Side-chain substitutions in a nanobody directed at a DUF1508 protein

The starting design is a nanobody modelled against the β-strands and adjoining loops of a DUF1508 domain-containing protein from Morganellaceae. All three of its complementarity-determining regions (CDRs) meet the target, as does part of its framework.

Target sequence: MAAGHYDLKKTKNGQFYFNLVAANGDIILSSEMYTTKAAANKGIHSVQVNSPDKTRHEVRKNKSGKPYFVLKARNHQIIAISETHANEASMKKSIQSVIKIGPTESIRDLTKQN

Starting nanobody: QVQLVESGGGLVQAGGSLRLSCAASGFTDGELQRNWFRRAPGKEREFVAAISWDGGNIFYTDSVQGRFTISRDHAKNTVSLQMNSLRPEDTAVYYCAAIIREGGGFSNYWGQGTRVTVSA

In silico complex, binder last:
């Protein structure tokens, strides 16, 4: 069975964003803020297309030295970021999960719950 | 709150050089990356170059590889784009963008752009 899905959300200020959510409920990728739902849906499509390509995942460290990764489109724009991980092993597992589940077409539109 | 100000654009003949600067002010804590994009007349905005916060990840679009150099000055919170061997097809408005971790994701902040015109 498909293990994950996208949650499409709306902020209090009317901006849209999405998360890629693993089967266990963990948020494994977060998008930028969009001004329209249409733009957010295009963002989901971009993550679906780019996530299976391991070369689109770039490892980083934050100012505290904790690892995270970014997902990039072919034109090198960052299209999603991971949470900050405790260690590189956790980060690498999360990358593998994104590669596996990112192509899912399962999307939950949560914008009406606000 | 975050403001980006580009400078250094202008008119230059083909083969010439320009140096663009992008100074950031306001709260840039949590910045992940600084980007340059450009929009040529009648075209969509395209990625040009990127530099990560720590400078360890640098990337260029193919058409500028070897001619443009992106660099960061942490003390001034400024990113520069040195553009050498300019060609007429480099004519565009160049935009600086900063990617900053906020909330559960990130936000893009954009400057107003600086115009570069490369004459034959």
């Amino acid at each position: 069975m498909a293990a994950g899905h996208y949650d499409l959300k709306k902020t209090k200020n009317g901006q849209f964003y999405f998360n890629l959510v693993a089967a266990n409920g963990d948020i494994i990728l977060s998008s930028e803020m969009y001004t329209t739902k249409a733009a957010a849906n295009k963002g989901i499509h971009s993550v679906q297309v780019n996530s299976p390509d391991k070369t689109r995942h770039e490892v980083r460290k934050n100012k505290s030295g904790k690892p995270y990764f970014v997902l990039k489109a072919r034109n090198h724009q960052i299209i999603a970021i991971s949470e900050t991980h405790a260690n590189e092993a956790s980060m690498k597992k999360s990358i593998q999960s994104v590669i596996k589940i990112g192509p899912t077409e399962s999307i939950r539109d949560l914008t009406k719950q606000n | 709150q975050v403001q980006l100000v580009e400078s250094g654009g202008g008119l230059v003949q083909a083969g010439g050089s320009l140096r663009l600067s992008c100074a950031a002010s306001g709260f840039t804590d949590g910045e992940l990356q600084r980007n340059w994009f450009r929009r040529a007349p009648g075209k969509e905005r395209e990625f040009v170059a990127a530099i990560s916060w720590d400078g360890g990840n640098i990337f260029y679009t193919d058409s500028v590889q070897g001619r443009f150099t992106i660099s960061r000055d942490h003390a001034k919170n400024t990113v520069s784009l040195q553009m050498n061997s300019l060609r007429p097809e480099d004519t565009a408005v160049y935009y600086c963008a900063a990617i900053i971790r906020e909330g559960g994701g990130f936000s893009n902040y954009w400057g107003q752009g600086t115009r570069v015109t490369v004459s034959a």

Numbering runs sequentially along each chain and follows no antibody scheme. In CDR1, Asp29 forms a salt bridge with target Lys63, while Gln33 and the backbone of Leu32 hydrogen-bond to target Arg60. Leu32 also rests on target Tyr68 and Ile81, and Gln33 on target Ile78. CDR2 covers target Glu58, Arg60, Lys63, Lys72 and His76, and framework Phe37 and Phe47 meet the target loop from Asn75 to Gln77. In CDR3, Arg101 reaches target Ile81 and Ser82, and Phe106 lies against target Ser31, Glu32 and the stretch from Ile78 to Ile81.

All structures and effects described here come from computational prediction, and none has been confirmed by experiment. Each step mutates the parent, meaning the best nanobody found up to that point.

1. The CDR1 mutation p.Asp29Leu is predicted to be tolerated, with no gain over the parent. Leucine cannot form the salt bridge to target Lys63 and only grazes that residue. Nearby, binder Asn57 gains contact with target Arg60 and binder Phe59 leaves target His76. The charge pair appears dispensable, although Asp29 is retained.

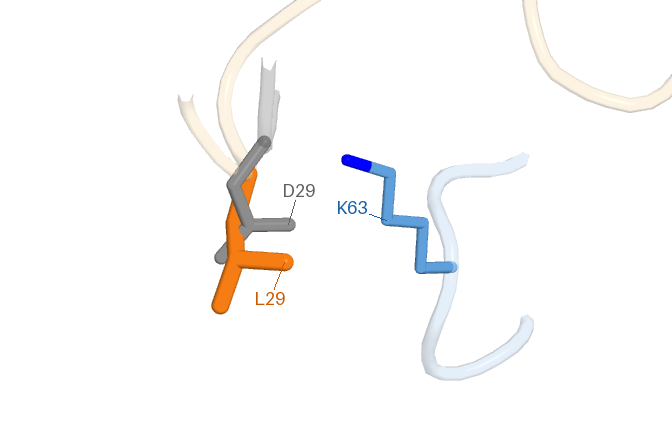
Close-up of p.Asp29Leu, with the old side chain in gray, the new one in orange and target Lys63 in blue. Each close-up shows one of several predicted models, with close polar atoms joined by dashes; the text goes by what most predictions agree on, which may be fewer bonds.

2. In CDR3, p.Phe106Thr is expected to reduce affinity sharply. The parent's phenylalanine lies between target Ser31 and Glu32 and the hydrophobic run from Ile78 to Ile81, while its backbone pairs with that of target Met33. The variant cannot be placed reliably and is dropped. A small, polar threonine probably cannot cover the surface that the ring occupies.

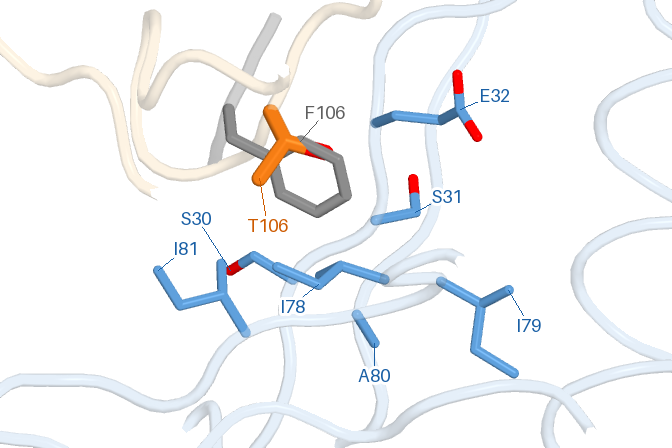
The site of p.Phe106Thr, with target Ser30 to Glu32 and Ile78 to Ile81.

3. The variant p.Ser52Gln/p.Phe59Tyr/p.Arg101Trp/p.Phe106His is predicted to bind far more weakly. It alters the CDR2 residues that meet target Arg60, Lys72 and His76, together with the CDR3 residues resting on target Ile81. No dependable binding mode emerges. A polar histidine may suit the hydrophobic site at position 106 poorly, but its share of the loss cannot be separated.

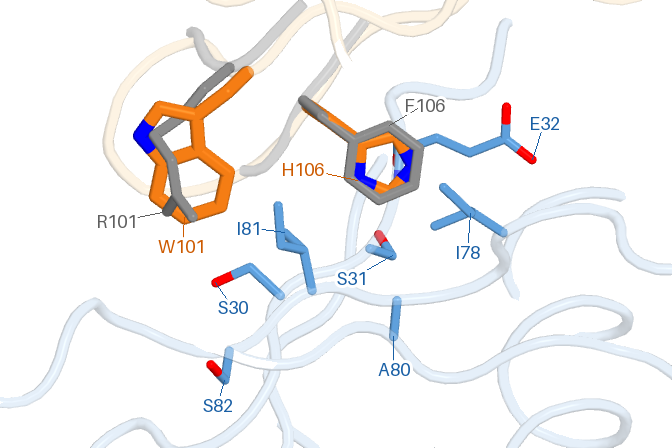
Mutations p.Phe106His/p.Arg101Trp beside target Ser31, Glu32, Ile78, Ile81 and Ser82.

4. Back in CDR1, p.Gln33Leu is predicted to be damaging. Glutamine both hydrogen-bonds to target Arg60 and leans on target Ile78, whereas leucine could supply only the nonpolar contact. The missing amide is a plausible cause, though the variant's placement is too uncertain to show this.

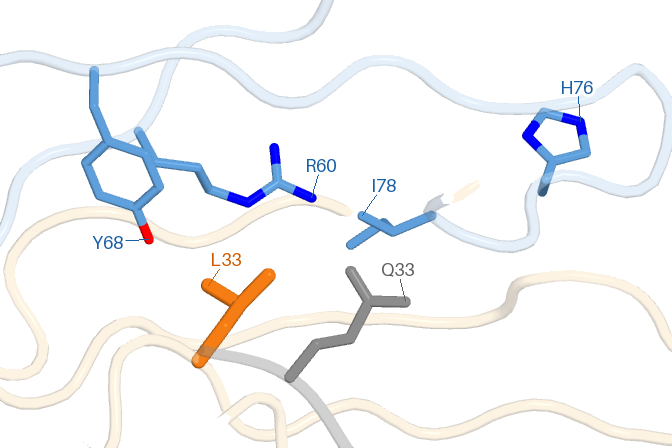
The p.Gln33Leu mutation among target Arg60, Tyr68, His76 and Ile78.

5. At the neighbouring position, p.Leu32Ile is predicted to be advantageous and is carried forward. Isoleucine keeps the backbone hydrogen bond to target Arg60 and the packing against target Tyr68 and Ile81. Elsewhere, binder Phe37 leaves target Gln77, and binder Asn57 loses its hydrogen bond to target Glu58. The β-branched side chain may fit better or steady the loop, but the contacts themselves do not explain the gain.

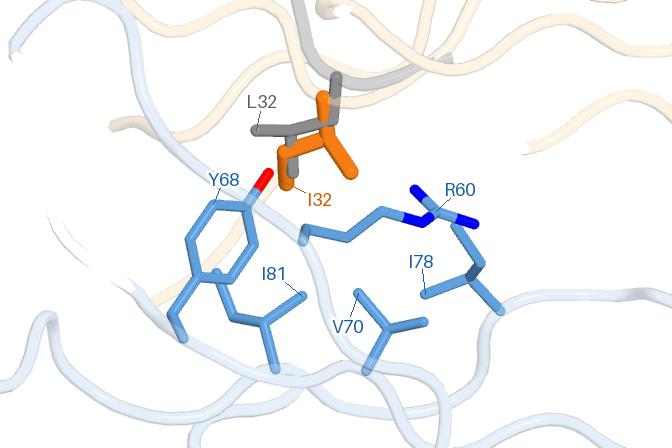
View of p.Leu32Ile with target Arg60, Tyr68, Val70, Ile78 and Ile81.

6. With p.Gln33Ile, the nanobody is predicted to bind much more weakly. Isoleucine still touches target Ile78, but the hydrogen bond to target Arg60 disappears and the nanobody shifts. Binder Ile32 loses target Tyr68 and Ile81 and binder Asp29 loses its salt bridge, while the Gly104 backbone finds target Asn19. Together with step 4, this suggests that the glutamine amide holds CDR1 in register.

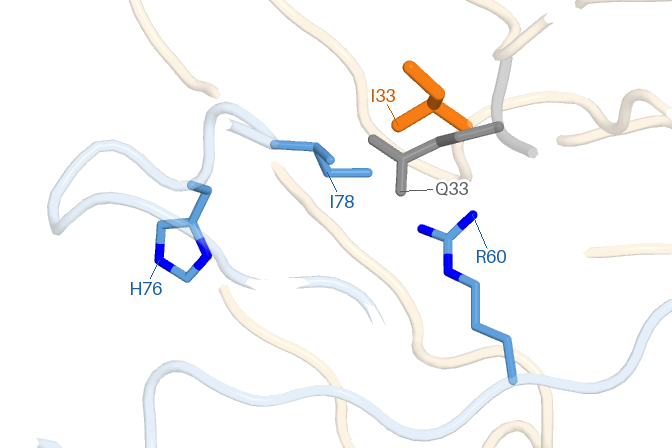
Target Arg60, His76 and Ile78 around p.Gln33Ile.

7. The CDR1 mutation p.Gly30Asp is expected to enhance affinity, and the variant becomes the parent. Neither residue makes a lasting contact with the target, so no direct interaction accounts for the result. Replacing a flexible glycine might restrict the loop, or the added charge might favour the basic target surface near CDR1.

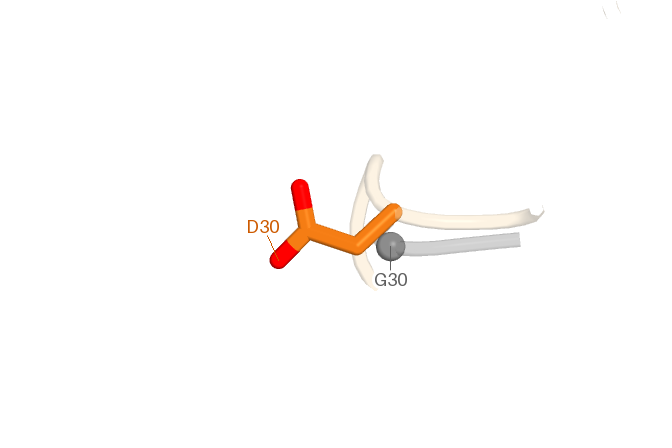
Close-up of p.Gly30Asp, with no target residue near enough to be drawn.

8. The combination p.Asp30Gly/p.Glu31Asp/p.Ile32Leu/p.Asn57Ser is predicted to be severely damaging. Binder positions 30 and 31 have no stable contact before or after. Leu32 still meets target Tyr68 and Ile81 but lacks the backbone bond to target Arg60. In CDR2, Ser57 hydrogen-bonds to target Glu58 where asparagine bonded to Arg60, and framework Phe37 regains target Gln77. Undoing both earlier gains probably contributes, although no mutation is isolated here.

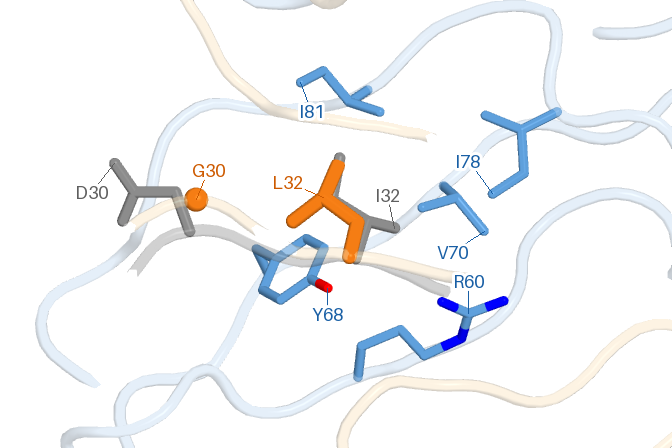
Mutations p.Ile32Leu/p.Asp30Gly, shown with target Arg60, Tyr68, Val70, Ile78 and Ile81.

9. Spanning CDR1 and CDR3, p.Gln33Ser/p.Arg101Leu/p.Gly104Leu/p.Gly105Asp is expected to reduce affinity greatly. In the parent, Gln33, Arg101 and the Gly104 backbone hydrogen-bond to target Arg60, Ser82 and Ser30, respectively. The variant has no trustworthy placement. Lost polar contacts could be responsible, as could a CDR3 that bends differently without its glycines.

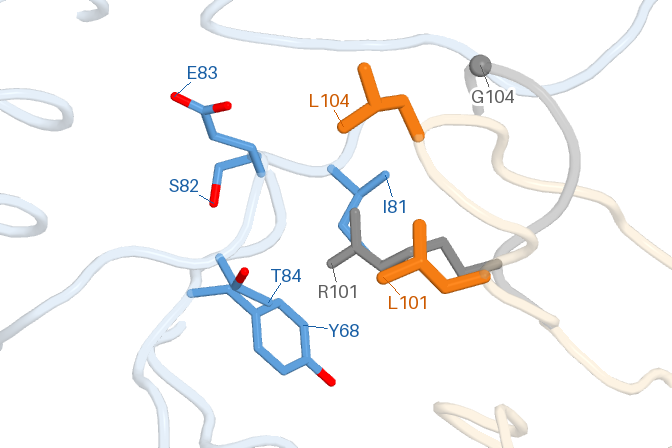
The sites of p.Arg101Leu/p.Gly104Leu, with target Tyr68 and Ile81 to Thr84.

10. The single CDR3 mutation p.Gly104Tyr is predicted to be tolerated, leaving the parent in place. The backbone hydrogen bond to target Ser30 persists, and the new ring settles against target Tyr17. There is evidently room for a large side chain here, but the added contact brings no clear benefit.

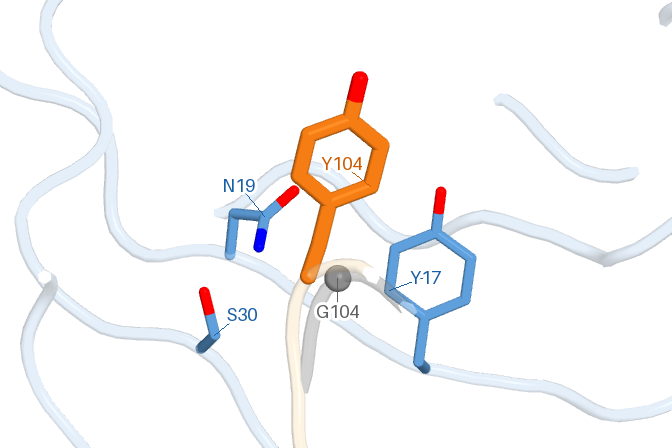
View of p.Gly104Tyr beside target Tyr17, Asn19 and Ser30.

11. A nanobody carrying p.Arg101Gln in CDR3 is predicted to bind more weakly. Glutamine preserves the packing on target Ile81 but not the hydrogen bond to the backbone of target Ser82, and binder Ile32 also loses target Tyr68. The shorter side chain probably cannot both lie along the isoleucine and deliver a donor to the backbone beyond it.

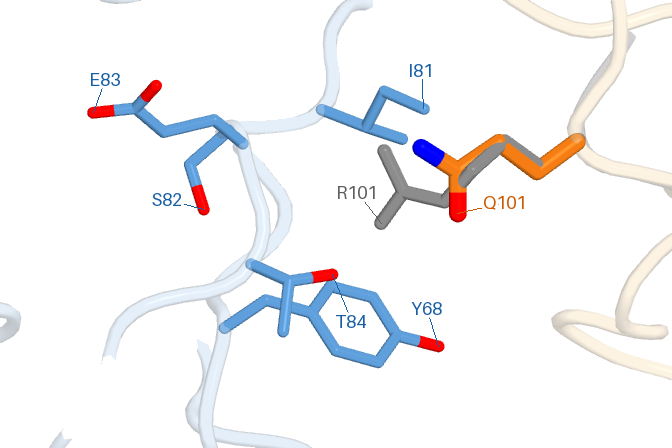
Target Tyr68 and Ile81 to Thr84 around p.Arg101Gln.

12. The set p.Trp53Pro/p.Asp54Phe/p.Asn57Val/p.Phe106Arg is predicted to be highly damaging. In the parent's CDR2, Trp53 rests on target Lys63, Asp54 skims target Lys61, and Asn57 engages target Glu58 and Arg60. The new contacts are unknown because no credible complex forms in the model. A charge at position 106, beside target Ile78 to Ile81, is a likely liability, though the remodelled CDR2 may also contribute.

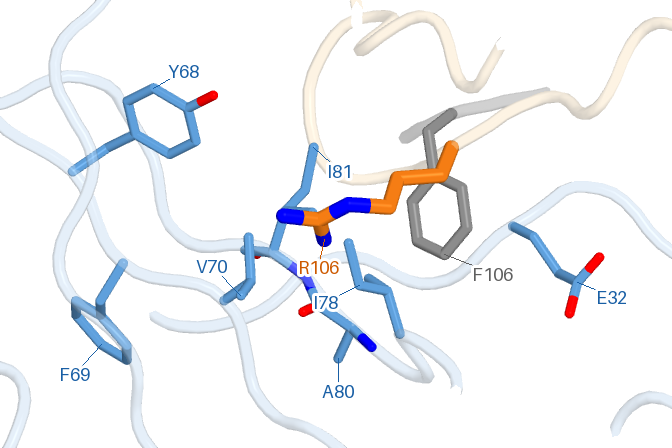
The p.Phe106Arg mutation, overlaid on the parent's pose, with target Glu32, Tyr68, Ile78, Ala80 and Ile81.

13. For p.Ile32Tyr/p.Gln33Met/p.Arg101Tyr/p.Ser107Tyr, the prediction is much weaker binding. Bulky rings replace Ile32 and Arg101, which both rest on target Ile81, and methionine removes the amide that bonds to target Arg60. Binder Ser107 had only brushed target Met33. Crowding and lost hydrogen bonds are reasonable explanations, but the variant's orientation remains unresolved.

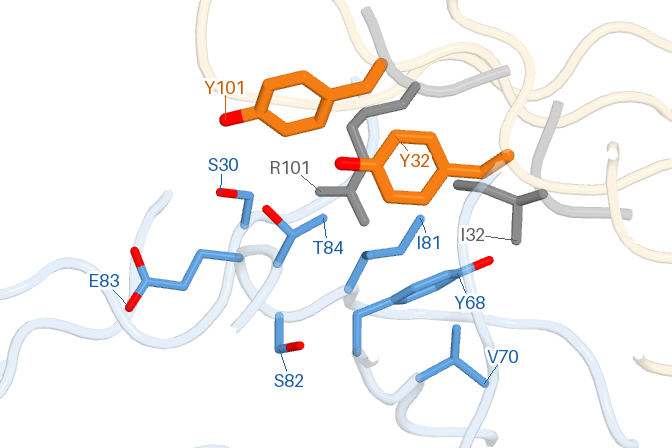
Mutations p.Ile32Tyr/p.Arg101Tyr among target Ser30, Tyr68, Val70 and Ile81 to Thr84.

14. In CDR1, p.Asp29Gln is expected to leave affinity essentially unchanged and is not adopted. Asp29 has no persistent target contact in this parent, and glutamine makes none either. Binder Trp53 gains target Asn62, while binder Asn108 loses its hydrogen bond to target Glu32. As in step 1, the charge at position 29 seems to matter little.

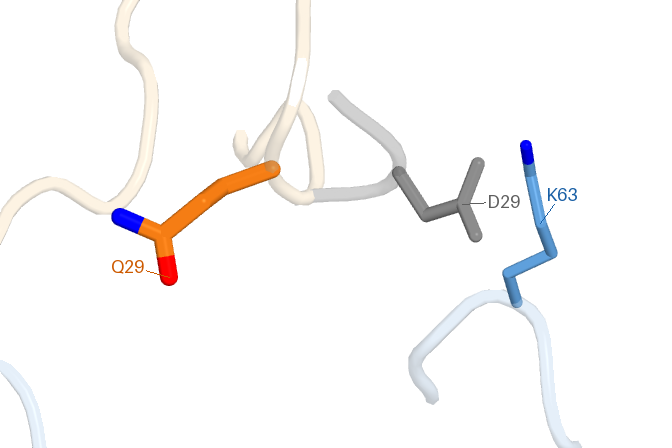
The site of p.Asp29Gln, with target Lys63.

15. The variant p.Asn57Ser/p.Ile99Asp/p.Gly105Leu/p.Ser107Tyr is predicted to bind more tightly and becomes the parent. In CDR3, Leu105 now packs against target Tyr17 and Met33, and Tyr107 against Met33, where glycine and serine made only glancing contacts. Conversely, Ser57 hardly reaches target Glu58 and Arg60, and Asp99 largely gives up target Ile78. Hydrogen bonds from binder Gly104, Phe106 and Asn108 to target Ser30, Met33 and Glu32, respectively, are also lost. The new nonpolar packing plausibly outweighs these losses, but no single mutation can be credited.

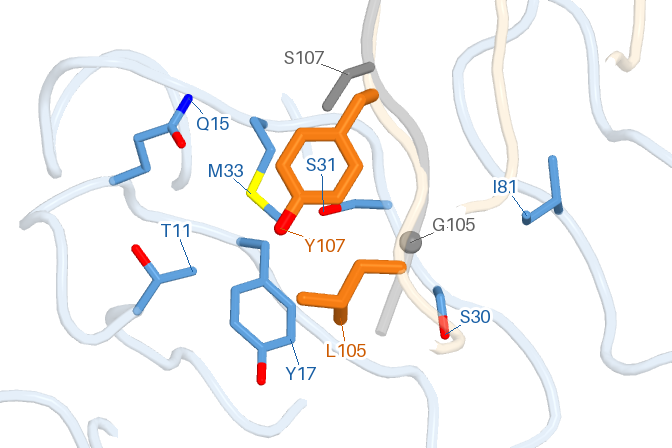
Mutations p.Gly105Leu/p.Ser107Tyr with target Gln15, Tyr17, Ser30, Ser31 and Met33.

16. Applied to this parent, p.Glu31Asp/p.Ile32Leu/p.Asp99Thr/p.Leu105Gly is expected to reduce affinity markedly. Gly105 gives up the packing on target Tyr17 and Met33, while Asp31 and Thr99 make little or no contact. Leu32 touches target Tyr68 as well as Ile81, the backbone bonds to target Ser30 and Met33 return, and binder Tyr107 bonds to target Gln15. These additions do not compensate, which is consistent with a role for Leu105, Ile32 or both.

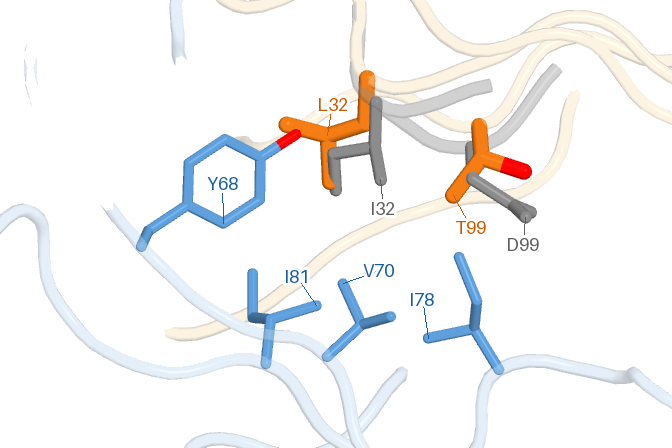
View of p.Ile32Leu/p.Asp99Thr beside target Tyr68, Val70, Ile78 and Ile81.

17. The CDR3 mutation p.Arg101Phe is predicted to be damaging. The ring keeps contact with target Ile81 and adds target Ser30, but cannot hydrogen-bond to the backbone of target Ser82. Glutamine lost the same bond in step 11, so packing alone appears insufficient at this position.

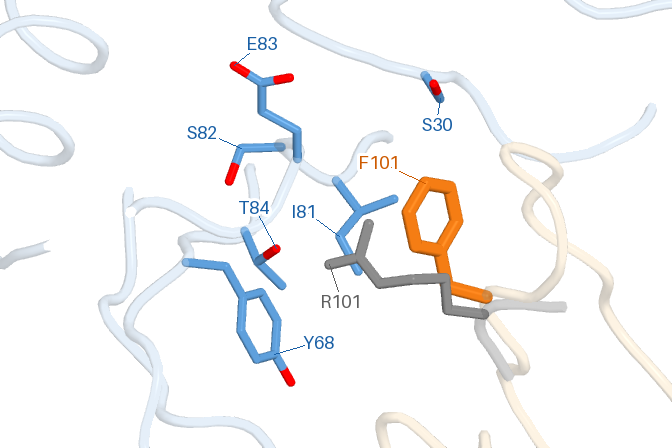
Target Ser30, Tyr68 and Ile81 to Thr84 around p.Arg101Phe.

18. The combination p.Asp29Gln/p.Glu31Met/p.Phe59His/p.Leu105Val is predicted to be tolerated, and the parent stands. Gln29 loses the salt bridge that this parent makes with target Lys63, and Met31 has no stable partner. In CDR2, His59 stays against target His76 and hydrogen-bonds to target Glu58 and Lys72. Val105 keeps target Tyr17 but not Met33, while binder Asp99 settles on target Ile78 and the backbone bonds to target Ser30 and Met33 reappear. Gains and losses may simply cancel.

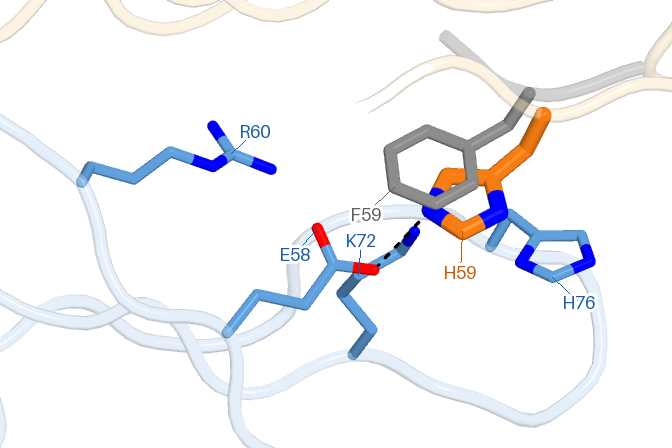
The p.Phe59His mutation among target Glu58, Arg60, Lys72 and His76.

The best design overall is the one from step 15, which carries p.Gly30Asp/p.Leu32Ile/p.Asn57Ser/p.Ile99Asp/p.Gly105Leu/p.Ser107Tyr. It is predicted to bind far more tightly than the starting nanobody, and its interface is modelled with confidence.

Final nanobody: QVQLVESGGGLVQAGGSLRLSCAASGFTDDEIQRNWFRRAPGKEREFVAAISWDGGSIFYTDSVQGRFTISRDHAKNTVSLQMNSLRPEDTAVYYCAADIREGGLFYNYWGQGTRVTVSA

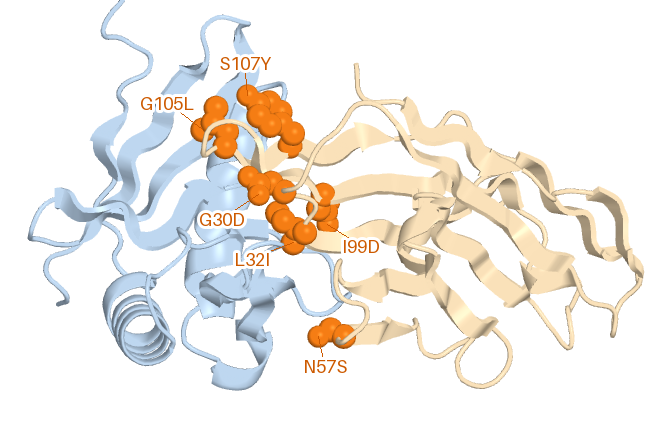
The whole final complex, with the target in pale blue, the nanobody in pale orange and the side chains that differ from the start as orange spheres.

The predictions favour a binder that covers the hydrophobic target stretch from Ile78 to Ile81 and secures its edges with hydrogen bonds. This calls for a large nonpolar ring at binder position 106, a glutamine at 33 to engage target Arg60, and an arginine at 101 to reach the backbone of target Ser82. In CDR1, isoleucine is preferred to leucine at 32 and aspartate to glycine at 30, although neither preference is explained by a new contact. Leu105 and Tyr107 extend the binder's reach onto target Tyr17 and Met33, but are supported only as members of a group of mutations.

Binder positions 29 and 104 accept some variation without a predicted change in affinity. The choices to avoid are small or polar replacements for Phe106, aliphatic replacements for Gln33, and side chains at 101 that keep the packing but forfeit the hydrogen bond.